# Nanobody recognition of ferrous iron transport protein A

The target was ferrous iron transport protein A from Proteocatella.

Target sequence: MPLSMAATNNEVTVMDFRGNSSVTRRLNELGLVKGTRIKVIQGSRNGSMLIKVLNSKLVINLSTAHGVIVA

Starting nanobody, numbered sequentially along the chain: EVQLQASGGGLVQAGGSLRLSCAASGRTFSIVLTAWFRQAPGKEREFVTAIVWSDGSTSYTDSVKGRFTISRDNAKNTVYLEMNSLKPEDTAVYYCATTQIFDERLTGRGGQYDYWGQGTQVTVSS

The predicted pose of the binder on its target:
């Protein structure tokens, strides 16, 4: 499912990317690669969501999150 | 795509105040955070302050804490920087920048920002 649909407090794993290639490259540089576990700290709210990856918190807009496929 | 218009710069005496504006247009729904950077002649561009659009949380570089205030007007898609107690050291071109992906570890890294305004000159005389 798209990351944008993941609920608050869920832990999900990155399966694939289907968004813009330059955005995908930037996500990869920040630690989001296939197999990465993501904690959804705050699901979709006000056009963005808050996630935890490794030891960092990321705020991403929902269109970016939609391009990240998770399980 | 996002377009940014920075304005409000000028010449002021030390101790004076200015209010900068950064008006966003285009795909403003994509904006997660707006930051202000500044660059003095012959110096590297440096981070000044940022605000997260969704929750209004802010960060400031140490040299401006207590003197500068960043805020956002949701209705106008505009971010403001109120600058008080200005010092000659604050003289610089001020740039606003936005990103659709914000990593708090990289707040001060210019390369993490997707769109930049043209800048507005702030000059503080002694």
């Amino acid at each position: 499912m798209p990351l944008s649909m993941a609920a608050t407090n869920n832990e999900v794993t990155v399966m694939d990317f289907r968004g813009n290639s330059s955005v995908t490259r930037r996500l990869n540089e920040l630690g989001l690669v296939k197999g990465t576990r993501i904690k959804v700290i705050q699901g979709s709210r006000n056009g963005s969501m808050l996630i935890k990856v490794l030891n960092s918190k990321l705020v991403i807009n929902l269109s970016t999150a939609h391009g990240v496929i998770v399980a | 795509e996002v377009q940014l218009q920075a304005s409000g710069g000028g010449l002021v005496q030390a101790g004076g105040s200015l209010r900068l504006s950064c008006a966003a247009s285009g795909r403003t729904f994509s904006i997660v955070l707006t930051a202000w950077f500044r660059q003095a002649p012959g110096k590297e561009r440096e981070f000044v302050t940022a605000i997260v659009w969704s929750d209004g949380s802010t960060s400031y570089t140490d040299s401006v804490k207590g003197r500068f205030t960043i805020s956002r007007d949701n209705a106008k898609n505009t971010v403001y920087l109120e600058m008080n107690s200005l010092k000659p050291e604050d003289t610089a071109v001020y740039y606003c920048a936005t990103t659709q992906i914000f990593d708090e570890r990289l707040t001060g890294r210019g390369g993490q920002y997707d769109y930049w305004g043209q800048g507005t000159q702030v000059t503080v005389s002694s």

All structures described here were predicted by computer, and every effect was calculated at the modelled interface rather than measured.

## Round 1: F102P

Replacing F102 in the binder's CDR3 with proline decreased predicted affinity sharply. F102 had rested against V59 on a target strand and shared a main-chain hydrogen bond with it. The variant had no reliable binding pose. Proline lacks an amide hydrogen and restricts the backbone, so it probably disrupted this strand-like pairing.

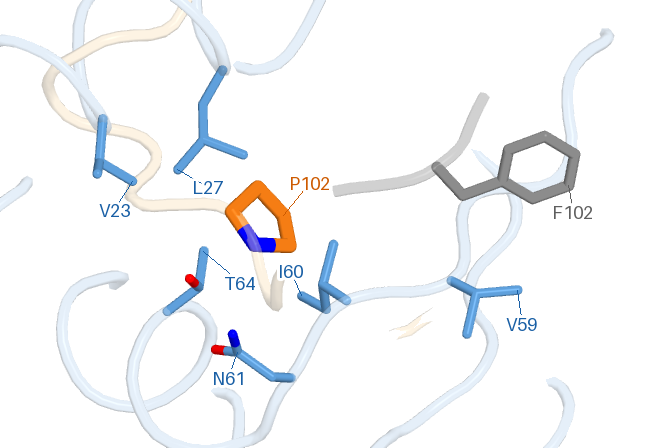
F102P is overlaid on the earlier pose near target V59, I60 and N61, with the old side chain gray, the new one orange and target residues blue. In every panel, a dashed line is a polar contact in that particular model; the text follows the consensus of the predictions, so the two can differ.

## Round 2: I101E

A large decrease in predicted affinity followed I101E, also in CDR3. The isoleucine had lain against target R26, L27, I60 and T64, where helices and strand meet, with its backbone hydrogen-bonded to R26. The glutamate variant could not be placed with confidence, plausibly because a charge is costly to bury in such a largely nonpolar site.

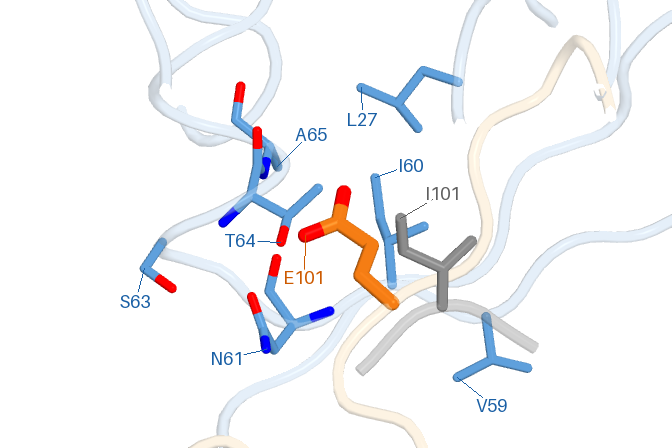
I101E is overlaid on the earlier pose near target L27, I60 and T64.

## Round 3: S30Y/I101E

With S30Y/I101E, predicted affinity again fell far below that of the starting design. Binder S30, in CDR1, had made a backbone hydrogen bond to target N61, but the variant's pose was too uncertain to assign contacts. I101E had been just as disruptive alone, so the tyrosine offered no evident rescue.

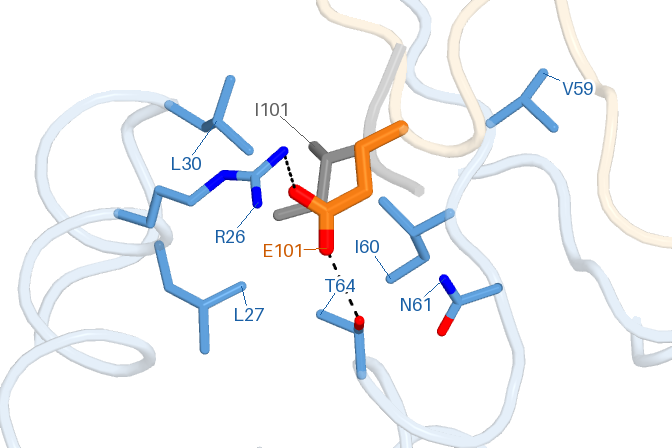
I101E is shown with target R26, L27, L30 and I60.

## Round 4: I101F

I101F decreased predicted affinity greatly, and no dependable pose emerged. Phenylalanine kept the position hydrophobic but put a broad, rigid ring where a branched chain had been. The site around target L27 and I60 appeared to select for shape as well as nonpolar character.

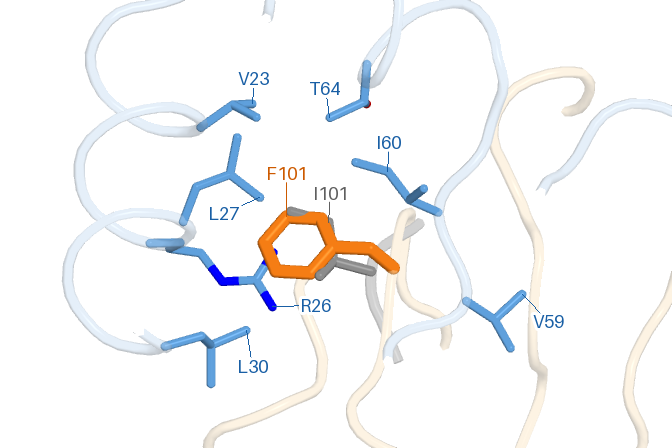
I101F is shown with target R26, L27, L30 and I60.

## Round 5: S30D/F102Y

Predicted affinity increased with S30D/F102Y, which became the running best. Binder D30 kept the backbone hydrogen bond to target N61, and Y102 kept both the main-chain pairing and the packing with target V59. Tyrosine preserves the aromatic ring while adding a hydroxyl, but the unchanged contacts did not explain the gain or show which replacement supplied it.

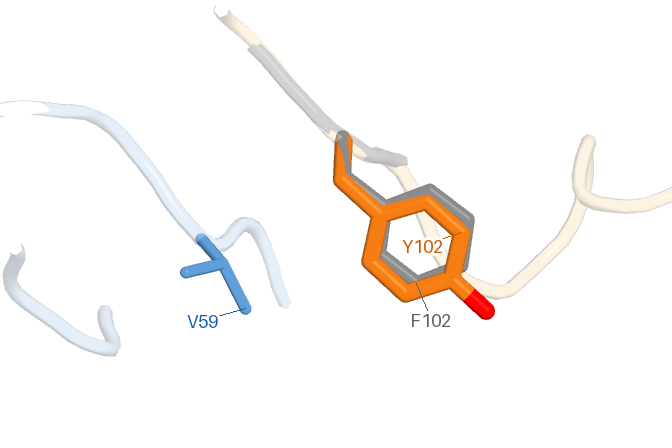
F102Y is shown beside target V59.

## Round 6: Q100E/D114M

The CDR3 pair Q100E/D114M decreased predicted affinity relative to the running best. E100 retained the main-chain pairing with target N61 and added hydrogen bonds to N61 and T64. M114 lay against target R26, replacing the aspartate's salt bridge. Elsewhere, binder V32 lost contact with target V59 and I60, and binder S54 lost its bond to target N46. The new bonds evidently did not outweigh the costs, though neither replacement could be blamed alone.

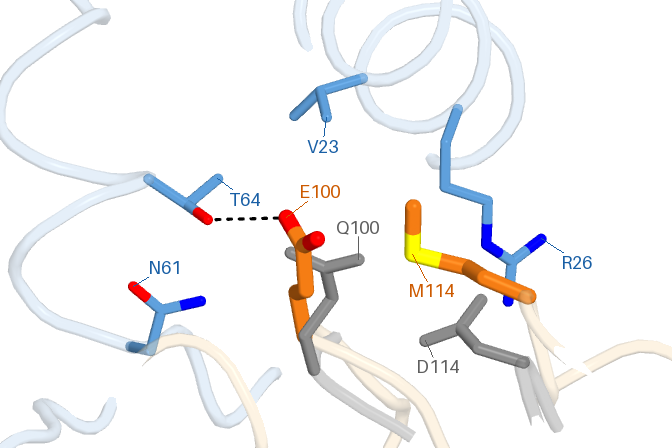
Q100E and D114M are shown with target V23, R26, N61 and T64.

## Round 7: G111N/D114M

G111N/D114M increased predicted affinity, and both replacements were carried forward. G111, in CDR3, had made no persistent target contact, whereas N111 formed a backbone hydrogen bond to target R26. M114 again packed against that arginine, whose long side chain offers nonpolar surface as well as charge. Binder F29, D30 and Q100 gained hydrogen bonds to target N61, S63 and T64 respectively, although D30 lost its bond to N61 and V32 drew away from target V59 and I60.

The salt bridge was therefore dispensable in this setting. Since D114M appeared in both this round and the previous one, the accompanying replacement seemed to separate the outcomes.

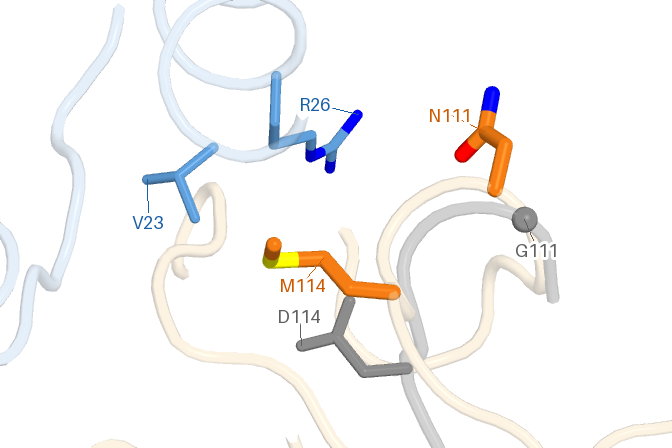
G111N and D114M are shown with target V23 and R26.

## Round 8: Q112V

Predicted affinity decreased steeply with Q112V. The backbone of this CDR3 glutamine had hydrogen-bonded to target R26, while the valine only grazed it. A side chain can govern a backbone contact indirectly, and valine's branching close to the main chain may have disfavored the local loop shape.

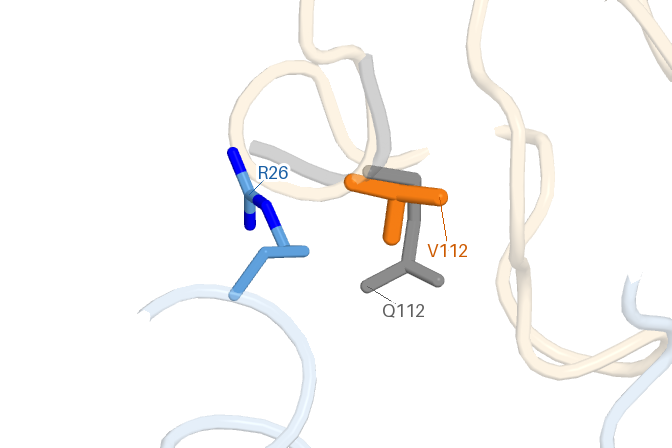
Q112V is shown beside target R26.

## Round 9: Q100L/I101E

Q100L/I101E gave a decrease in predicted affinity. L100 kept the main-chain pairing with target N61 but lost the glutamine's bond to T64. This time E101 had a defined pose, hydrogen-bonding to target R26, N61 and T64. It still touched target L30 and I60 but gave up the isoleucine's packing on L27 and L58. Binder F29 and N111 also lost their backbone bonds. The new polar contacts may have been poor compensation for lost hydrophobic packing, though the two replacements acted together.

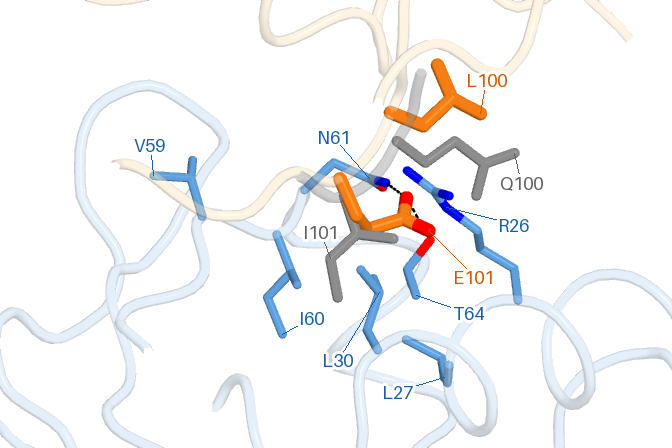
Q100L and I101E are shown with target R26, L27, L30, I60, N61 and T64.

## Round 10: D103V/N111A

Combining D103V and N111A in CDR3 caused a large decrease in predicted affinity. V103 still lay against target L58, but its side chain could not make the aspartate's hydrogen bond to S56. A111 preserved the backbone bond to target R26. Nearby, binder Q100 lost its bonds to target N61 and T64. Removing a polar anchor at 103 may have loosened the loop along the strand, but a contribution from the alanine could not be excluded.

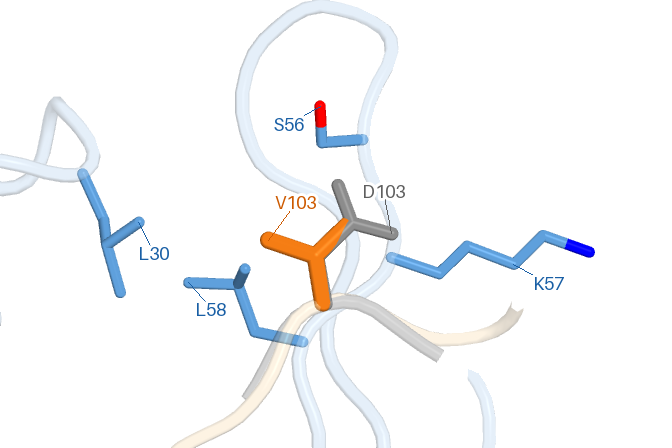
D103V is shown with target L30, S56, K57 and L58.

## Round 11: Y102L/M114I

Y102L/M114I decreased predicted affinity severely. The tyrosine had covered target V59 and the methionine had leaned on target R26, but the variant had no trustworthy pose. Both new residues were hydrophobic, which suggested that the flat ring, the flexible methionine chain or both had provided a fit that branched aliphatic groups could not.

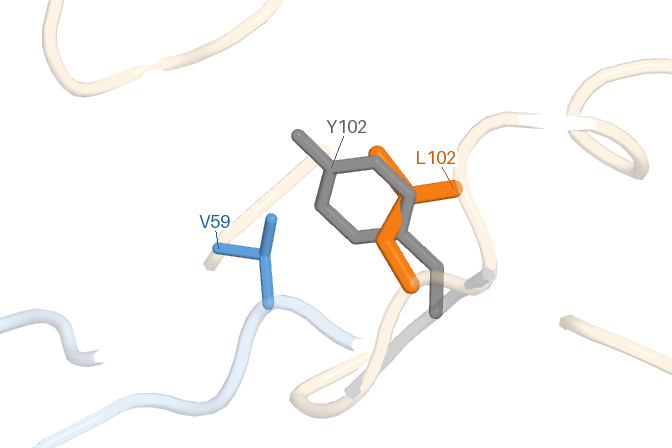
Y102L is shown beside target V59.

## Round 12: V32I

An increase in predicted affinity made V32I, in CDR1, the new running best. The valine had been touching only target N61, while isoleucine reached V59 and I60 as well, restoring contacts lost in round 7. Its extra methylene probably filled a small gap over the strand without altering the position's nonpolar character.

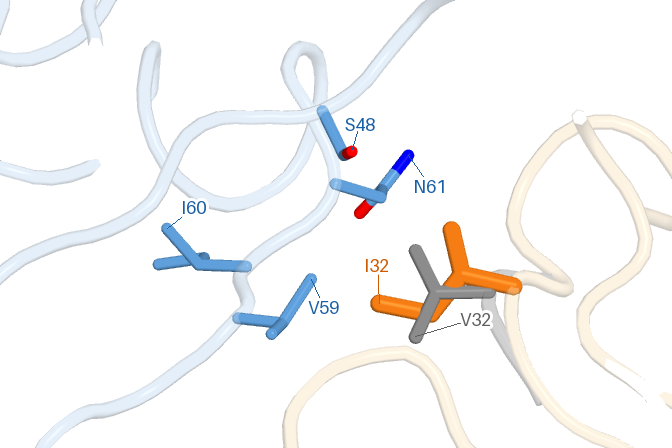
V32I is shown with target S48, V59, I60 and N61.

## Round 13: D30L

D30L increased predicted affinity further and was retained. Binder D30 had hydrogen-bonded to target S63, whereas leucine only brushed N61, S63 and T64. Neighboring binder F29 gained packing against S63, while binder R105 and Q112 lost hydrogen bonds to target N55 and R26. Removing a charge from the interface edge may have helped, but the contacts did not clearly explain the gain. The result also suggested that the Q112 bond was not the whole story in round 8.

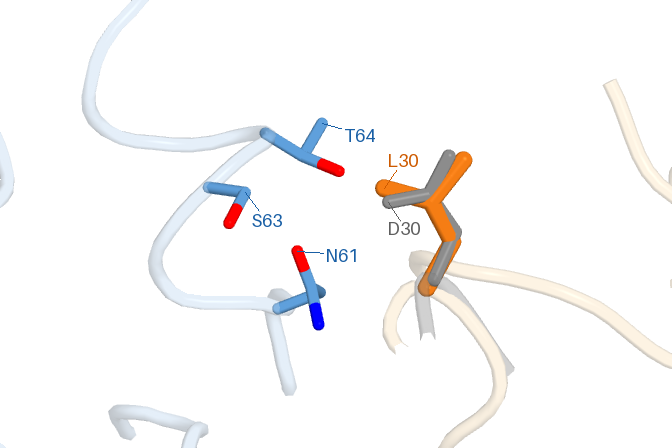
D30L is shown with target N61, S63 and T64.

## Round 14: L30Q/Y102R

With L30Q/Y102R, predicted affinity decreased by a wide margin. Binder Q30 touched target N61 and hydrogen-bonded to S63. R102 kept the main-chain bond to target V59 but no longer packed against it. On either side, binder Q100 and E104 lost their main-chain pairing with target N61 and K57. The aromatic ring may have helped hold this whole stretch against the strand, although its loss was not tested alone here.

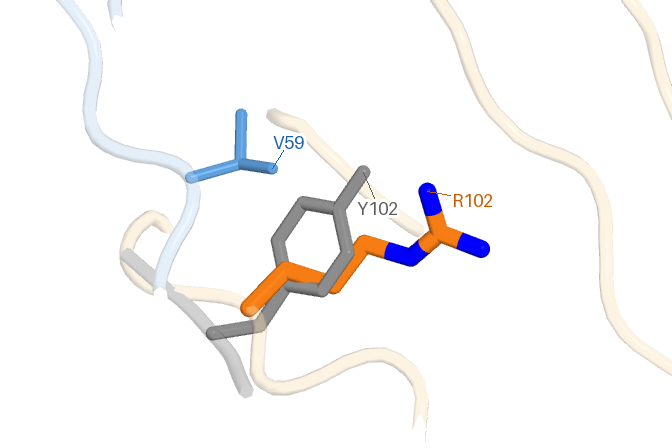
Y102R is shown beside target V59.

## Round 15: I101F

Introduced into the running best, I101F decreased predicted affinity, though less drastically than in round 4. The isoleucine had been packing against target L30 and I60, and phenylalanine additionally touched R26, L27 and T64. Wider contact did not mean better fit, and the ring probably crowded a site suited to a smaller group.

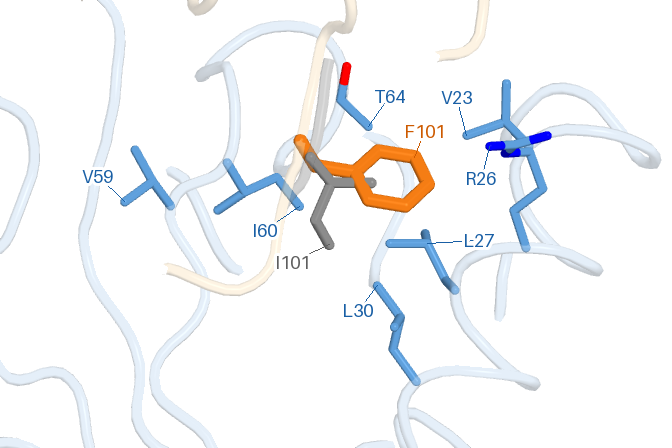
I101F is shown with target R26, L27, L30, I60 and T64.

## Round 16: I101F/Y102N

The decrease in predicted affinity was large for I101F/Y102N. The original residues had packed against target L30, I60 and V59, but the variant's placement was unreliable. Because I101F alone had been less damaging in the same background, Y102N appeared to add to the loss, perhaps because a small amide could not cover V59 as the ring did.

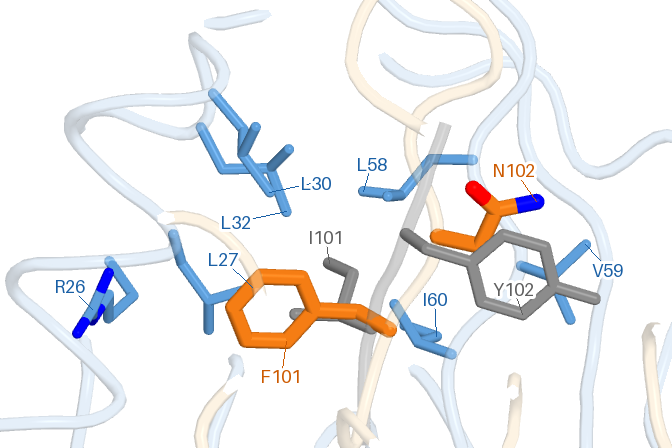
I101F and Y102N are shown with target L27, L30, L58, V59 and I60.

## Round 17: F29D

Predicted affinity was essentially unchanged by F29D in CDR1, and the running best kept its phenylalanine. D29 lost the packing against target S63 but preserved the backbone hydrogen bond to N61. This position seemed to contribute mainly through its main chain.

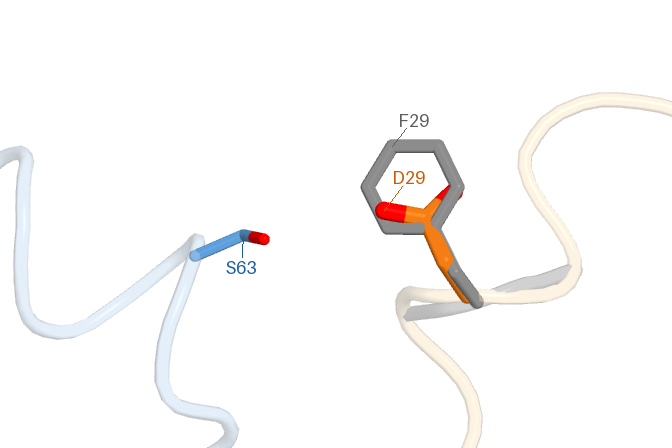
F29D is shown beside target S63.

## Round 18: I101R/N111R

I101R/N111R brought a steep decrease in predicted affinity and left no credible pose. I101 had occupied the nonpolar site at target L30 and I60, and the N111 backbone had bonded to target R26. Bulky positive side chains could have crowded that site or repelled R26, but their separate effects were unresolved.

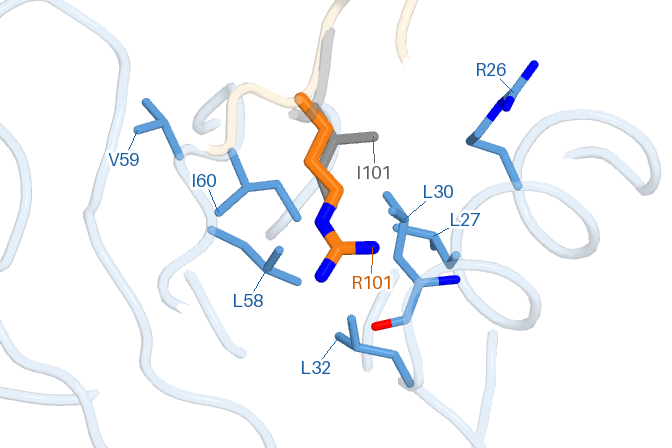
I101R is overlaid on the earlier pose near target R26, L27, L30 and I60.

## What the target favors

The best design was that of round 13, carrying S30L/V32I/F102Y/G111N/D114M relative to the start. Its predicted affinity was much higher than the starting nanobody's, and its interface was modelled with confidence.

Best design: EVQLQASGGGLVQAGGSLRLSCAASGRTFLIILTAWFRQAPGKEREFVTAIVWSDGSTSYTDSVKGRFTISRDNAKNTVYLEMNSLKPEDTAVYYCATTQIYDERLTGRGNQYMYWGQGTQVTVSS

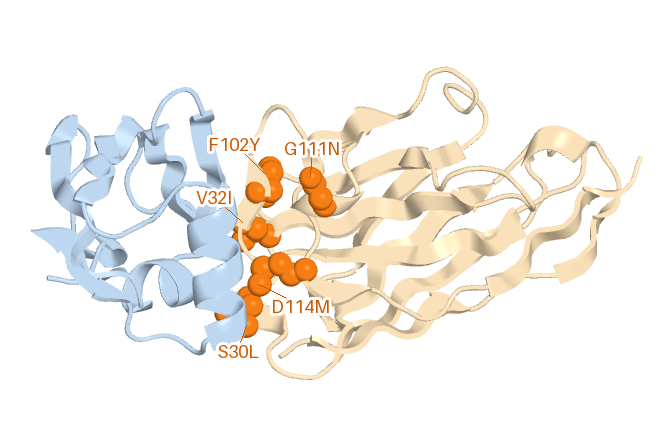
The final complex is shown with the target pale blue, the binder pale orange and side chains that differ from the start as orange spheres.

The predictions favor a CDR3 that runs along the target's strand, with the main chains of binder Q100, Y102 and E104 paired to target N61, V59 and K57. Within this stretch, they favor isoleucine at 101 against target L30 and I60, and an aromatic ring at 102 over V59. Less directly, they support keeping glutamine at 100 and aspartate at 103 as hydrogen-bond partners for target T64 and S56.

Around this core, the models prefer binder I32 over the strand and L30 at the edge, while position 29 accepts either phenylalanine or aspartate. Near target R26, they favor binder N111 together with M114, and glutamine over valine at 112, with no need for a salt bridge from 114.

The predictions argue against charge or an aromatic ring at 101 and against proline at 102, and every variant lacking a ring at 102 fared much worse. Additional hydrogen bonds or contacts did not reliably raise predicted affinity when they came with a poorer fit in this core.